A binder for this site has a mixed surface to cover: leucine, isoleucine, valine and methionine side chains lie among charged residues and glycine-containing loops. Nonpolar groups gain from being buried, while polar groups taken out of water need new partners. The target is an HTH ArsR-type domain-containing protein from Heyndrickxia sporothermodurans, and the sequence used may be just one domain of it.

Target sequence: MQMNKIVEFHKALGDLTRVRIIALLQQGPLHGQAIAGKLGLKPPTITHHMAKLREVGLIRERRDKNTIYFSLNEKILEGSAMAILSVGGIVKSSMKTK

The starting design is a helical minibinder of 79 residues: SEEEYIEVVREYYKLLAEANGMTEAADEIGEVYVNLFKKKGYFELLEEKGISLEELVEIMAIMNEKMISFRDAMEEYLN

The two are predicted to dock like this:
């Protein structure tokens, strides 16, 4: 149960394009065409990536008439970083040697 | 200094991403978490509390281990 959520979150953040989408949304909500334009991606590719981010709760959707705006769920991003980073003791040891 | 805090956070999350096999995304993950700390005002809080760089690493480790916010991890560390 908990491990399955960690694995799905890992998969979501293990893709450079999805991390770049997250970085864009840190600057504010964007609609899909804006994200596609900024990253040079086609609409079906954006739809696929947004579905993956939605499955793990990293984005919220808000419909404004005929446009869907995506925003980042920063609470999930902050909390879920610990799940990705379950090897934190190893990283701490690496920084300590410096 | 805030610049030193930023580099510790960036390096921590970059190394953590690499340890989890996210080598291609690691630089961007580091940037994402620096941006999160900036938006949350955590660097200002760290300076206000006089947190050393070594203490910052300990607080981030608590946050990761307990799956809680950075603010809650800092409160736990200081208690």
């Amino acid at each position: 149960m908990q491990m399955n959520k960690i694995v799905e979150f890992h998969k979501a953040l293990g893709d450079l394009t999805r991390v770049r989408i997250i970085a864009l949304l840190q600057q504010g909500p964007l609609h899909g065409q804006a994200i596609a334009g900024k990253l040079g991606l086609k609409p079906p590719t954006i739809t696929h990536h947004m579905a993956k981010l939605r499955e793990v709760g990293l984005i919220r959707e808000r419909r404004d008439k005929n446009t869907i705006y995506f925003s980042l769920n920063e609470k999930i991003l902050e909390g879920s970083a610990m799940a990705i980073l379950s090897v934190g003791g190893i990283v701490k040891s690496s920084m300590k040697t410096k | 200094s805030e610049e030193e805090y930023i580099e510790v956070v960036r390096e921590y999350y970059k190394l953590l991403a690499e340890a989890n096999g996210m080598t291609e995304a690691a630089d961007e993950i580091g940037e994402v978490y620096v941006n999160l700390f900036k938006k949350k005002g955590y660097f200002e809080l760290l300076e206000e509390k006089g947190i050393s760089l070594e203490e910052l690493v300990e607080i981030m480790a608590i946050m990761n281990e307990k799956m809680i916010s950075f603010r809650d991890a800092m409160e736990e560390y200081l208690n």

All structures and binding outcomes here come from a model, and none has been measured. In each round a script mutates the binder, and the result is compared with the baseline, the best design up to that point.

## Round 1: positions 22 and 64

With serine in place of Met22 and isoleucine in place of Asn64, predicted affinity decreases. Met22, in the loop after the binder's first helix, rests against the target's His10, Leu13 and Gly14, which the short serine hardly reaches. Position 64, in helix 4, only grazes the target with either side chain. Lost methionine packing is the likelier cause, though the mutations are not tested separately. The starting design remains the baseline.

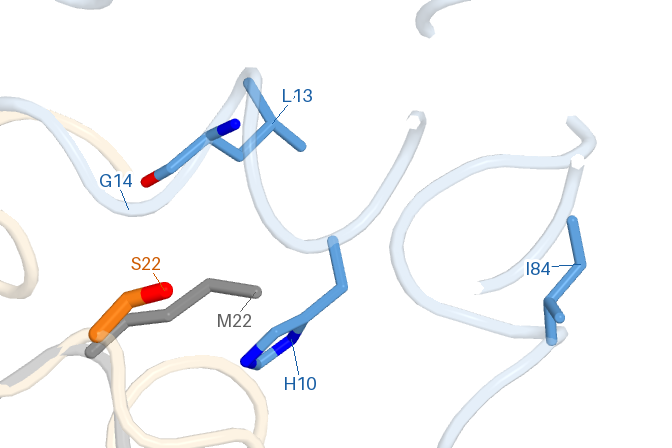
Serine in place of Met22 near the target's His10, Leu13 and Gly14, with the old side chain gray, the new one orange and target residues blue. The close-ups each come from a single predicted structure, whose polar contacts are dashed; the description keeps to bonds found in a majority of the models.

## Round 2: positions 24 and 42

Aspartate goes in place of Glu24 and phenylalanine in place of Tyr42. Predicted affinity decreases, and both are discarded. In the baseline, Glu24 in helix 2 touches the target's Leu16, while Tyr42 in helix 3 lies against the target's Glu78 and hydrogen-bonds to it. Phenylalanine has no hydroxyl to offer that carboxylate, which may matter, but the mutant cannot be placed reliably enough to check.

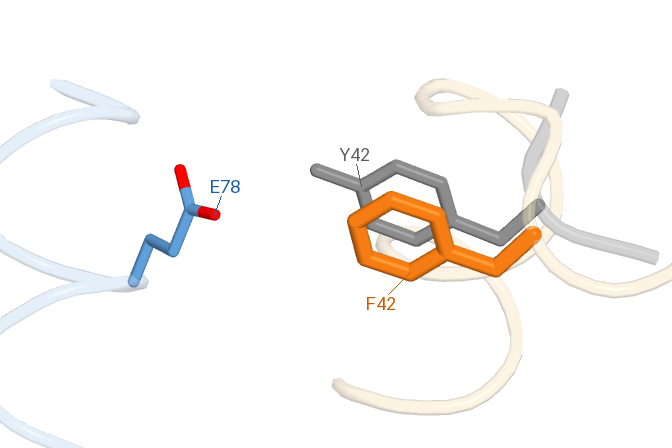
Phenylalanine in place of Tyr42, beside the target's Glu78.

## Round 3: positions 29 and 36

Phenylalanine in place of both Ile29 and Leu36 brings a large decrease in predicted affinity. These helix 2 residues meet the target directly, Ile29 at Val19 and Leu36 at Glu74 and Glu78. Rigid rings may be too bulky here, although the model finds no dependable arrangement in which to see a clash. The baseline is unchanged.

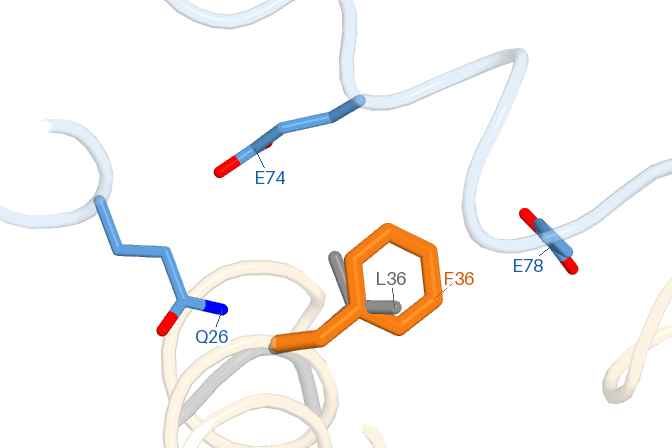
Phenylalanine in place of Leu36, with the target's Gln26, Glu74 and Glu78.

## Round 4: position 64

Threonine in place of Asn64 leaves predicted affinity about the same. The asparagine only brushes the target's Met82, Ala83, Leu85 and Ser86, and threonine is similarly marginal beside Gly88. In this baseline there seems little to lose at the position. Asparagine stays.

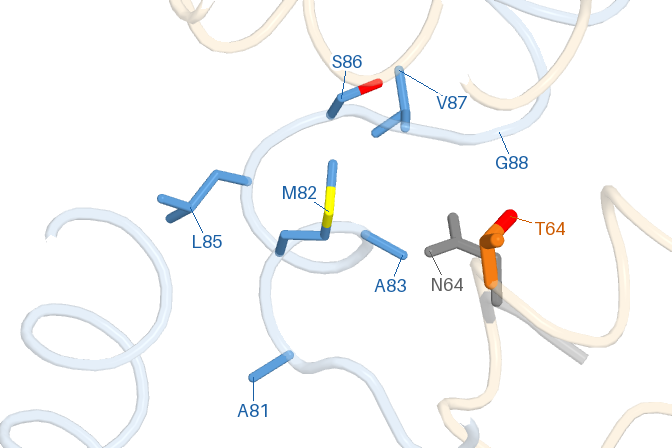
Threonine in place of Asn64, alongside the target's stretch from Ala81 to Gly88.

## Round 5: positions 19 and 33

With isoleucine in place of Ala19 and of Tyr33, predicted affinity decreases sharply, and neither is kept. Ala19 in helix 1 scarcely meets the target's Val87. Tyr33 in helix 2 leans on the target's Leu77 and hydrogen-bonds to its backbone, a bond the isoleucine side chain cannot make. That loss is a plausible cause, as is crowding at position 19; the modelled complex is too uncertain to decide.

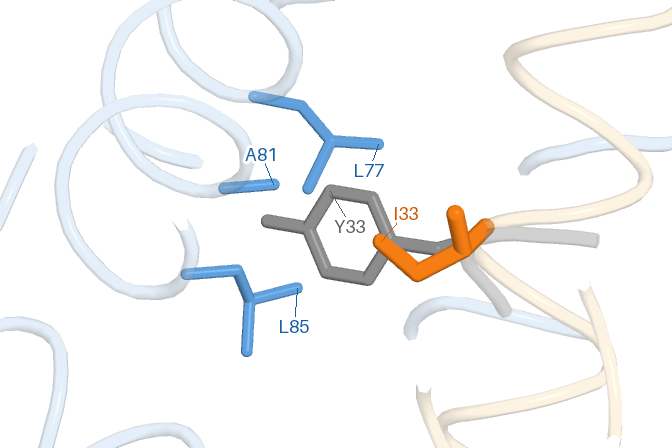
Isoleucine in place of Tyr33, near the target's Leu77, Ala81 and Leu85.

## Round 6: position 53

Lysine in place of Leu53 increases predicted affinity and joins the baseline. Neither side chain at this helix 4 position holds a consistent contact with the target. Elsewhere, the binder's Met22 gains packing against the target's Met82, and the binder's Met67 against Ile84. The effect is presumably indirect, and the contacts do not reveal how it arises.

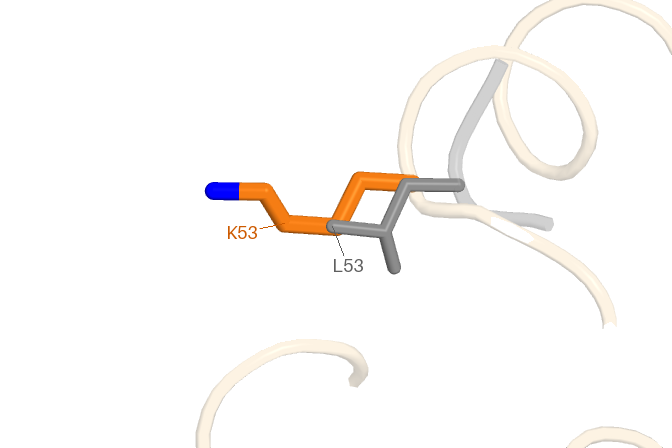
Lysine in place of Leu53, with no target residue near enough to draw.

## Round 7: positions 15 and 16

Helix 1 receives glutamate in place of Leu15 and asparagine in place of Leu16. Predicted affinity increases, and both are carried forward. The leucines each touch the target's Val91, and Leu16 also reaches Met82. Afterward, Glu15 has no lasting contact and Asn16 sits against the target's Leu85. The binder also gives up packing on the target's Lys92 and Met95 from Glu11, Val57 and Glu58.

These losses do not explain a gain. Polar side chains may suit this partly covered face of the helix, but neither mutation can be credited alone.

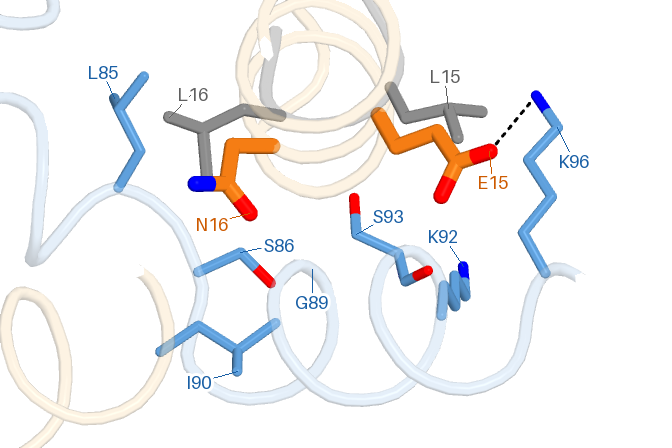
Asparagine in place of Leu16 and glutamate in place of Leu15, near the target's Leu85, Gly89, Ile90 and Lys92.

## Round 8: positions 13 and 67

Phenylalanine in place of Tyr13, together with leucine in place of Met67, increases predicted affinity, making this the new baseline. In helix 1, Phe13 keeps the contact with the target's Met82 and adds Leu85, nonpolar neighbors that suit a ring without a hydroxyl. In the loop after helix 4, Met67's contact with the target's Ile84 and backbone hydrogen bond to Ser80 give way to Leu67 packing against Ser86 and Val87.

The binder's Asn16 now hydrogen-bonds to the target backbone at Gly89 and Ile90, and its Tyr33 to the backbone at Met82. The pair may let the whole segment seat better, though each mutation's share is unknown.

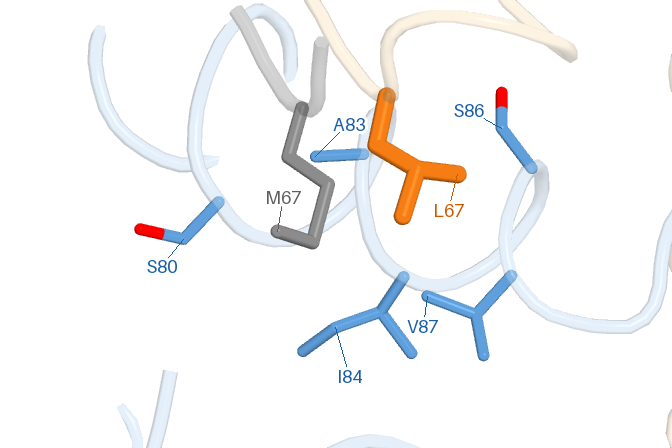
Leucine in place of Met67, with the target's Ser80, Ile84, Ser86 and Val87.

## Round 9: positions 16 and 33

Predicted affinity decreases steeply with leucine in place of Asn16 and phenylalanine in place of Tyr33. Leu16 touches the target's Leu85 but cannot replace the amide's bonds to Gly89 and Ile90. Phe33 meets only the target's Ala81, whereas tyrosine packs against Leu77, Met82 and Leu85 and bonds to the backbone of Leu77 and Met82. Both mutations remove polar partners for the target's main chain, which probably accounts for the decrease. Neither is adopted.

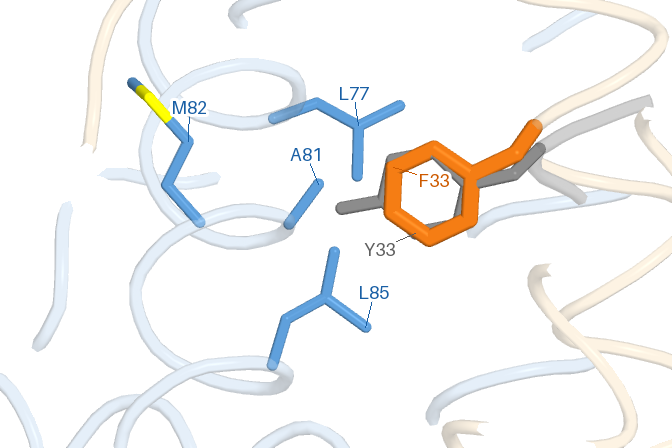
Phenylalanine in place of Tyr33, among the target's Leu77, Ala81, Met82 and Leu85.

## Round 10: positions 17 and 69

Leucine in place of Ala17 and aspartate in place of Ser69 produce a large decrease in predicted affinity, so the baseline stands. Ala17 in helix 1 just skims the target's Leu85. The bigger leucine reaches Ile84, but the binder's Tyr12 loses its hydrogen bond to Ser86, Phe13 leaves Met82, and Asn16 loses its bond to Gly89. The loop residue Ser69 lies near the target's Glu78, where aspartate brings a like charge. Either bulk or repulsion could be responsible.

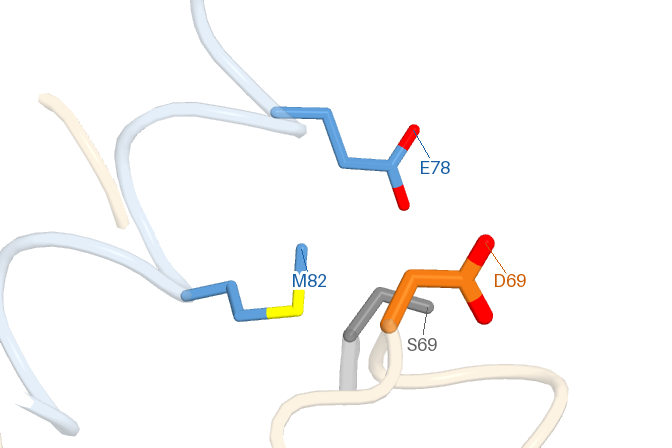
Aspartate in place of Ser69, near the target's Glu78 and Met82.

## Round 11: positions 32 and 33

With leucine in place of Val32 and phenylalanine in place of Tyr33, predicted affinity decreases greatly, and the pair is dropped. In helix 2, Val32 fits among the target's Ile22, Ala23, Gln26 and Leu77; leucine keeps the backbone bond to Gln26 but trades Leu77 for Val19. Phe33 packs against the target's Leu77, Ala81 and Ile84 without hydrogen-bonding, and the binder shifts. Nonpolar contact apparently does not make up for the missing hydroxyl, although the larger residue at 32 may contribute.

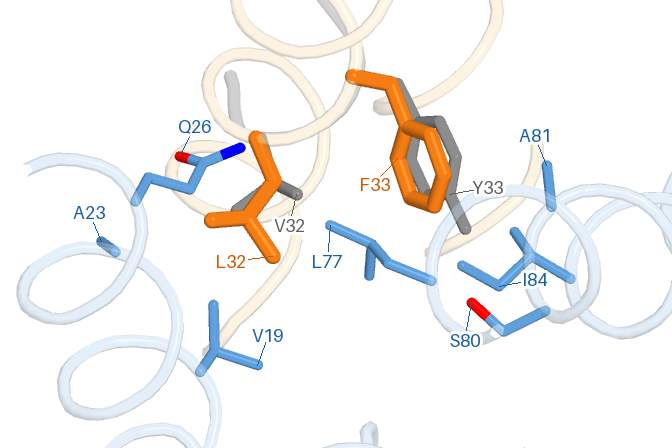
Leucine in place of Val32 and phenylalanine in place of Tyr33, with the target's Val19, Ala23, Gln26, Leu77 and Ala81.

## Round 12: positions 22 and 54

Glutamine in place of Met22 and aspartate in place of Glu54 decrease predicted affinity and are not retained. Position 54, in helix 4, makes no persistent target contact either way. Gln22 gains a hydrogen bond to the backbone of the target's His10 but loses methionine's packing against Leu13 and Leu85, and the binder moves. Taken with the serine of round 1, this suggests that the spot needs nonpolar character as well as length.

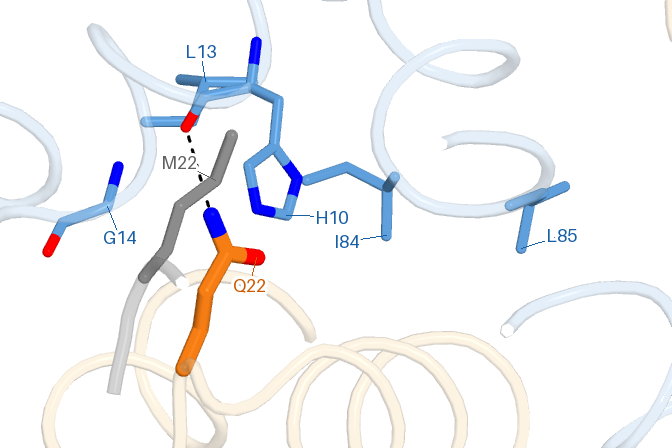
Glutamine in place of Met22, beside the target's His10, Leu13, Gly14 and Leu85.

## Round 13: position 1

Predicted affinity is essentially unchanged by glycine in place of Ser1. Neither residue at the binder's amino terminus engages the target steadily, so little effect is to be expected. The baseline keeps serine.

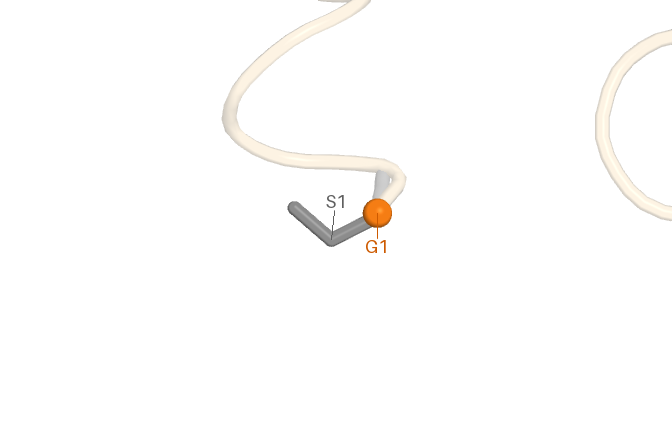
Glycine in place of Ser1, with no target residue close enough to show.

## Round 14: positions 16 and 33

Leucine in place of Asn16, now with serine in place of Tyr33, gives a steep decrease in predicted affinity. Leu16 again exchanges bonds to the target's Gly89 and Ile90 for contact with Leu85. Ser33 loses steady contact altogether, and the binder shifts. Serine has a hydroxyl, but it is probably too short to deliver it where tyrosine does. Both mutations are set aside.

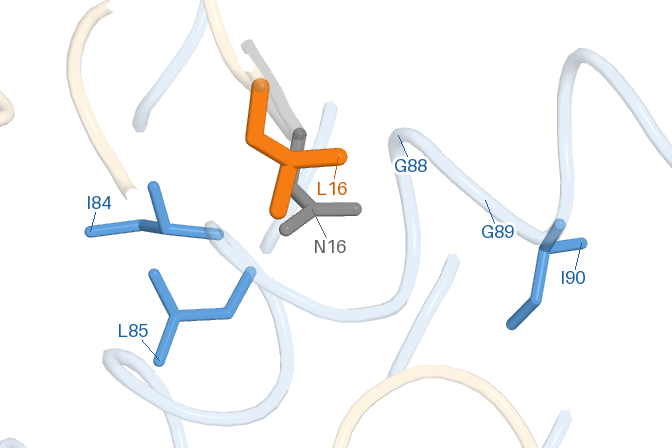
Leucine in place of Asn16, near the target's Leu85, Gly88, Gly89 and Ile90.

## Round 15: position 33

Glutamate in place of Tyr33 decreases predicted affinity by a wide margin and is rejected. Glu33 touches only the target's Ala81. Its carboxylate cannot donate hydrogen bonds to backbone carbonyls and is poorly matched to the target's Leu77, Met82 and Leu85. The binder's Tyr12, Phe13 and Asn16 lose contacts too. Because this mutation comes alone, it ties the decrease to position 33, which seems to need both the ring and its hydroxyl.

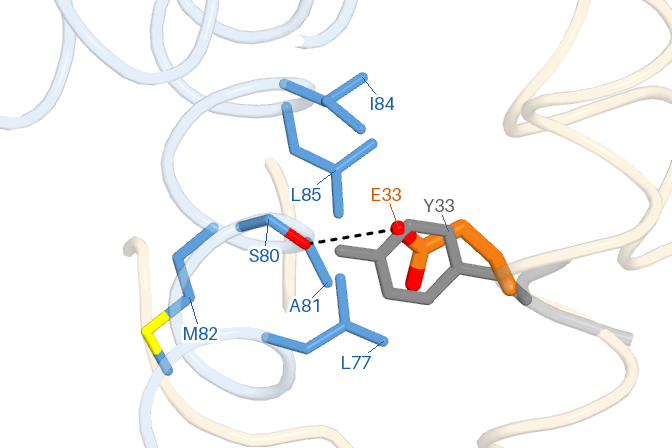
Glutamate in place of Tyr33, surrounded by the target's Leu77, Ala81, Met82 and Leu85.

## Round 16: positions 35 and 36

With threonine in place of Asn35 and arginine in place of Leu36, predicted affinity decreases, and the baseline holds. In helix 2, Thr35 touches the target's Gln26 without asparagine's hydrogen bond. Leu36 packs against the target's Leu77 and Glu78, while Arg36 bonds to Gln26 and forms salt bridges with Glu74 and Glu78. However, the binder shifts, and its Tyr12 and Phe13 let go of Ser86 and Met82. The new charge pairs apparently fail to offset those losses.

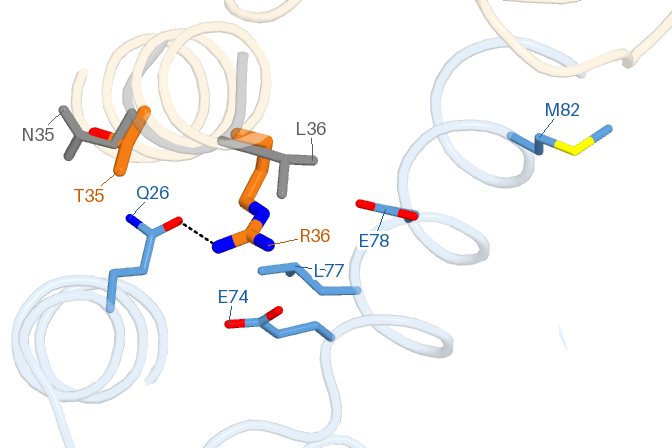
Arginine in place of Leu36 and threonine in place of Asn35, facing the target's Gln26, Glu74, Leu77 and Glu78.

## The resulting design

The best design overall comes from round 8 and carries Phe13, Glu15, Asn16, Lys53 and Leu67. Its predicted affinity is far higher than the starting design's, and its interface is modelled with confidence.

Final sequence: SEEEYIEVVREYFKENAEANGMTEAADEIGEVYVNLFKKKGYFELLEEKGISKEELVEIMAIMNEKLISFRDAMEEYLN

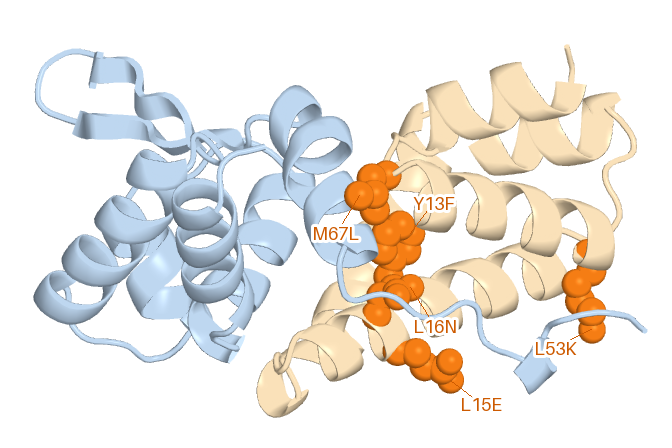
The final complex, with the target pale blue, the binder pale orange and side chains that differ from the start as orange spheres.

The predictions favor nonpolar packing combined with hydrogen bonds to the target's backbone. The clearest case is tyrosine at binder position 33, which does both around the target's Leu77, Met82 and Leu85. Evidence from paired mutations supports methionine at 22 against the target's Leu13 and Leu85, phenylalanine at 13 against Met82 and Leu85, leucine at 67 against Ser86 and Val87, and asparagine at 16 for the backbone of Gly89 and Ile90. Lysine at 53 is favored without a direct contact.

Along helix 2, the predictions favor keeping aliphatic side chains at 29, 32 and 36 and asparagine at 35 for the target's Gln26. The binder's Lys39, Lys40 and Tyr42 supply charges and a hydroxyl for the target's Glu74 and Glu78. Its Tyr12 bonds to Ser86, and its Asn64, marginal at first, ends up bonded to the backbone of Ser86 and Gly89.

Above all, the predictions argue against replacing Tyr33. More tentatively, they disfavor polar residues at 22, extra bulk at 17, 19, 29, 32 or 36, an acid at 69, and new salt bridges that come at the expense of the existing fit.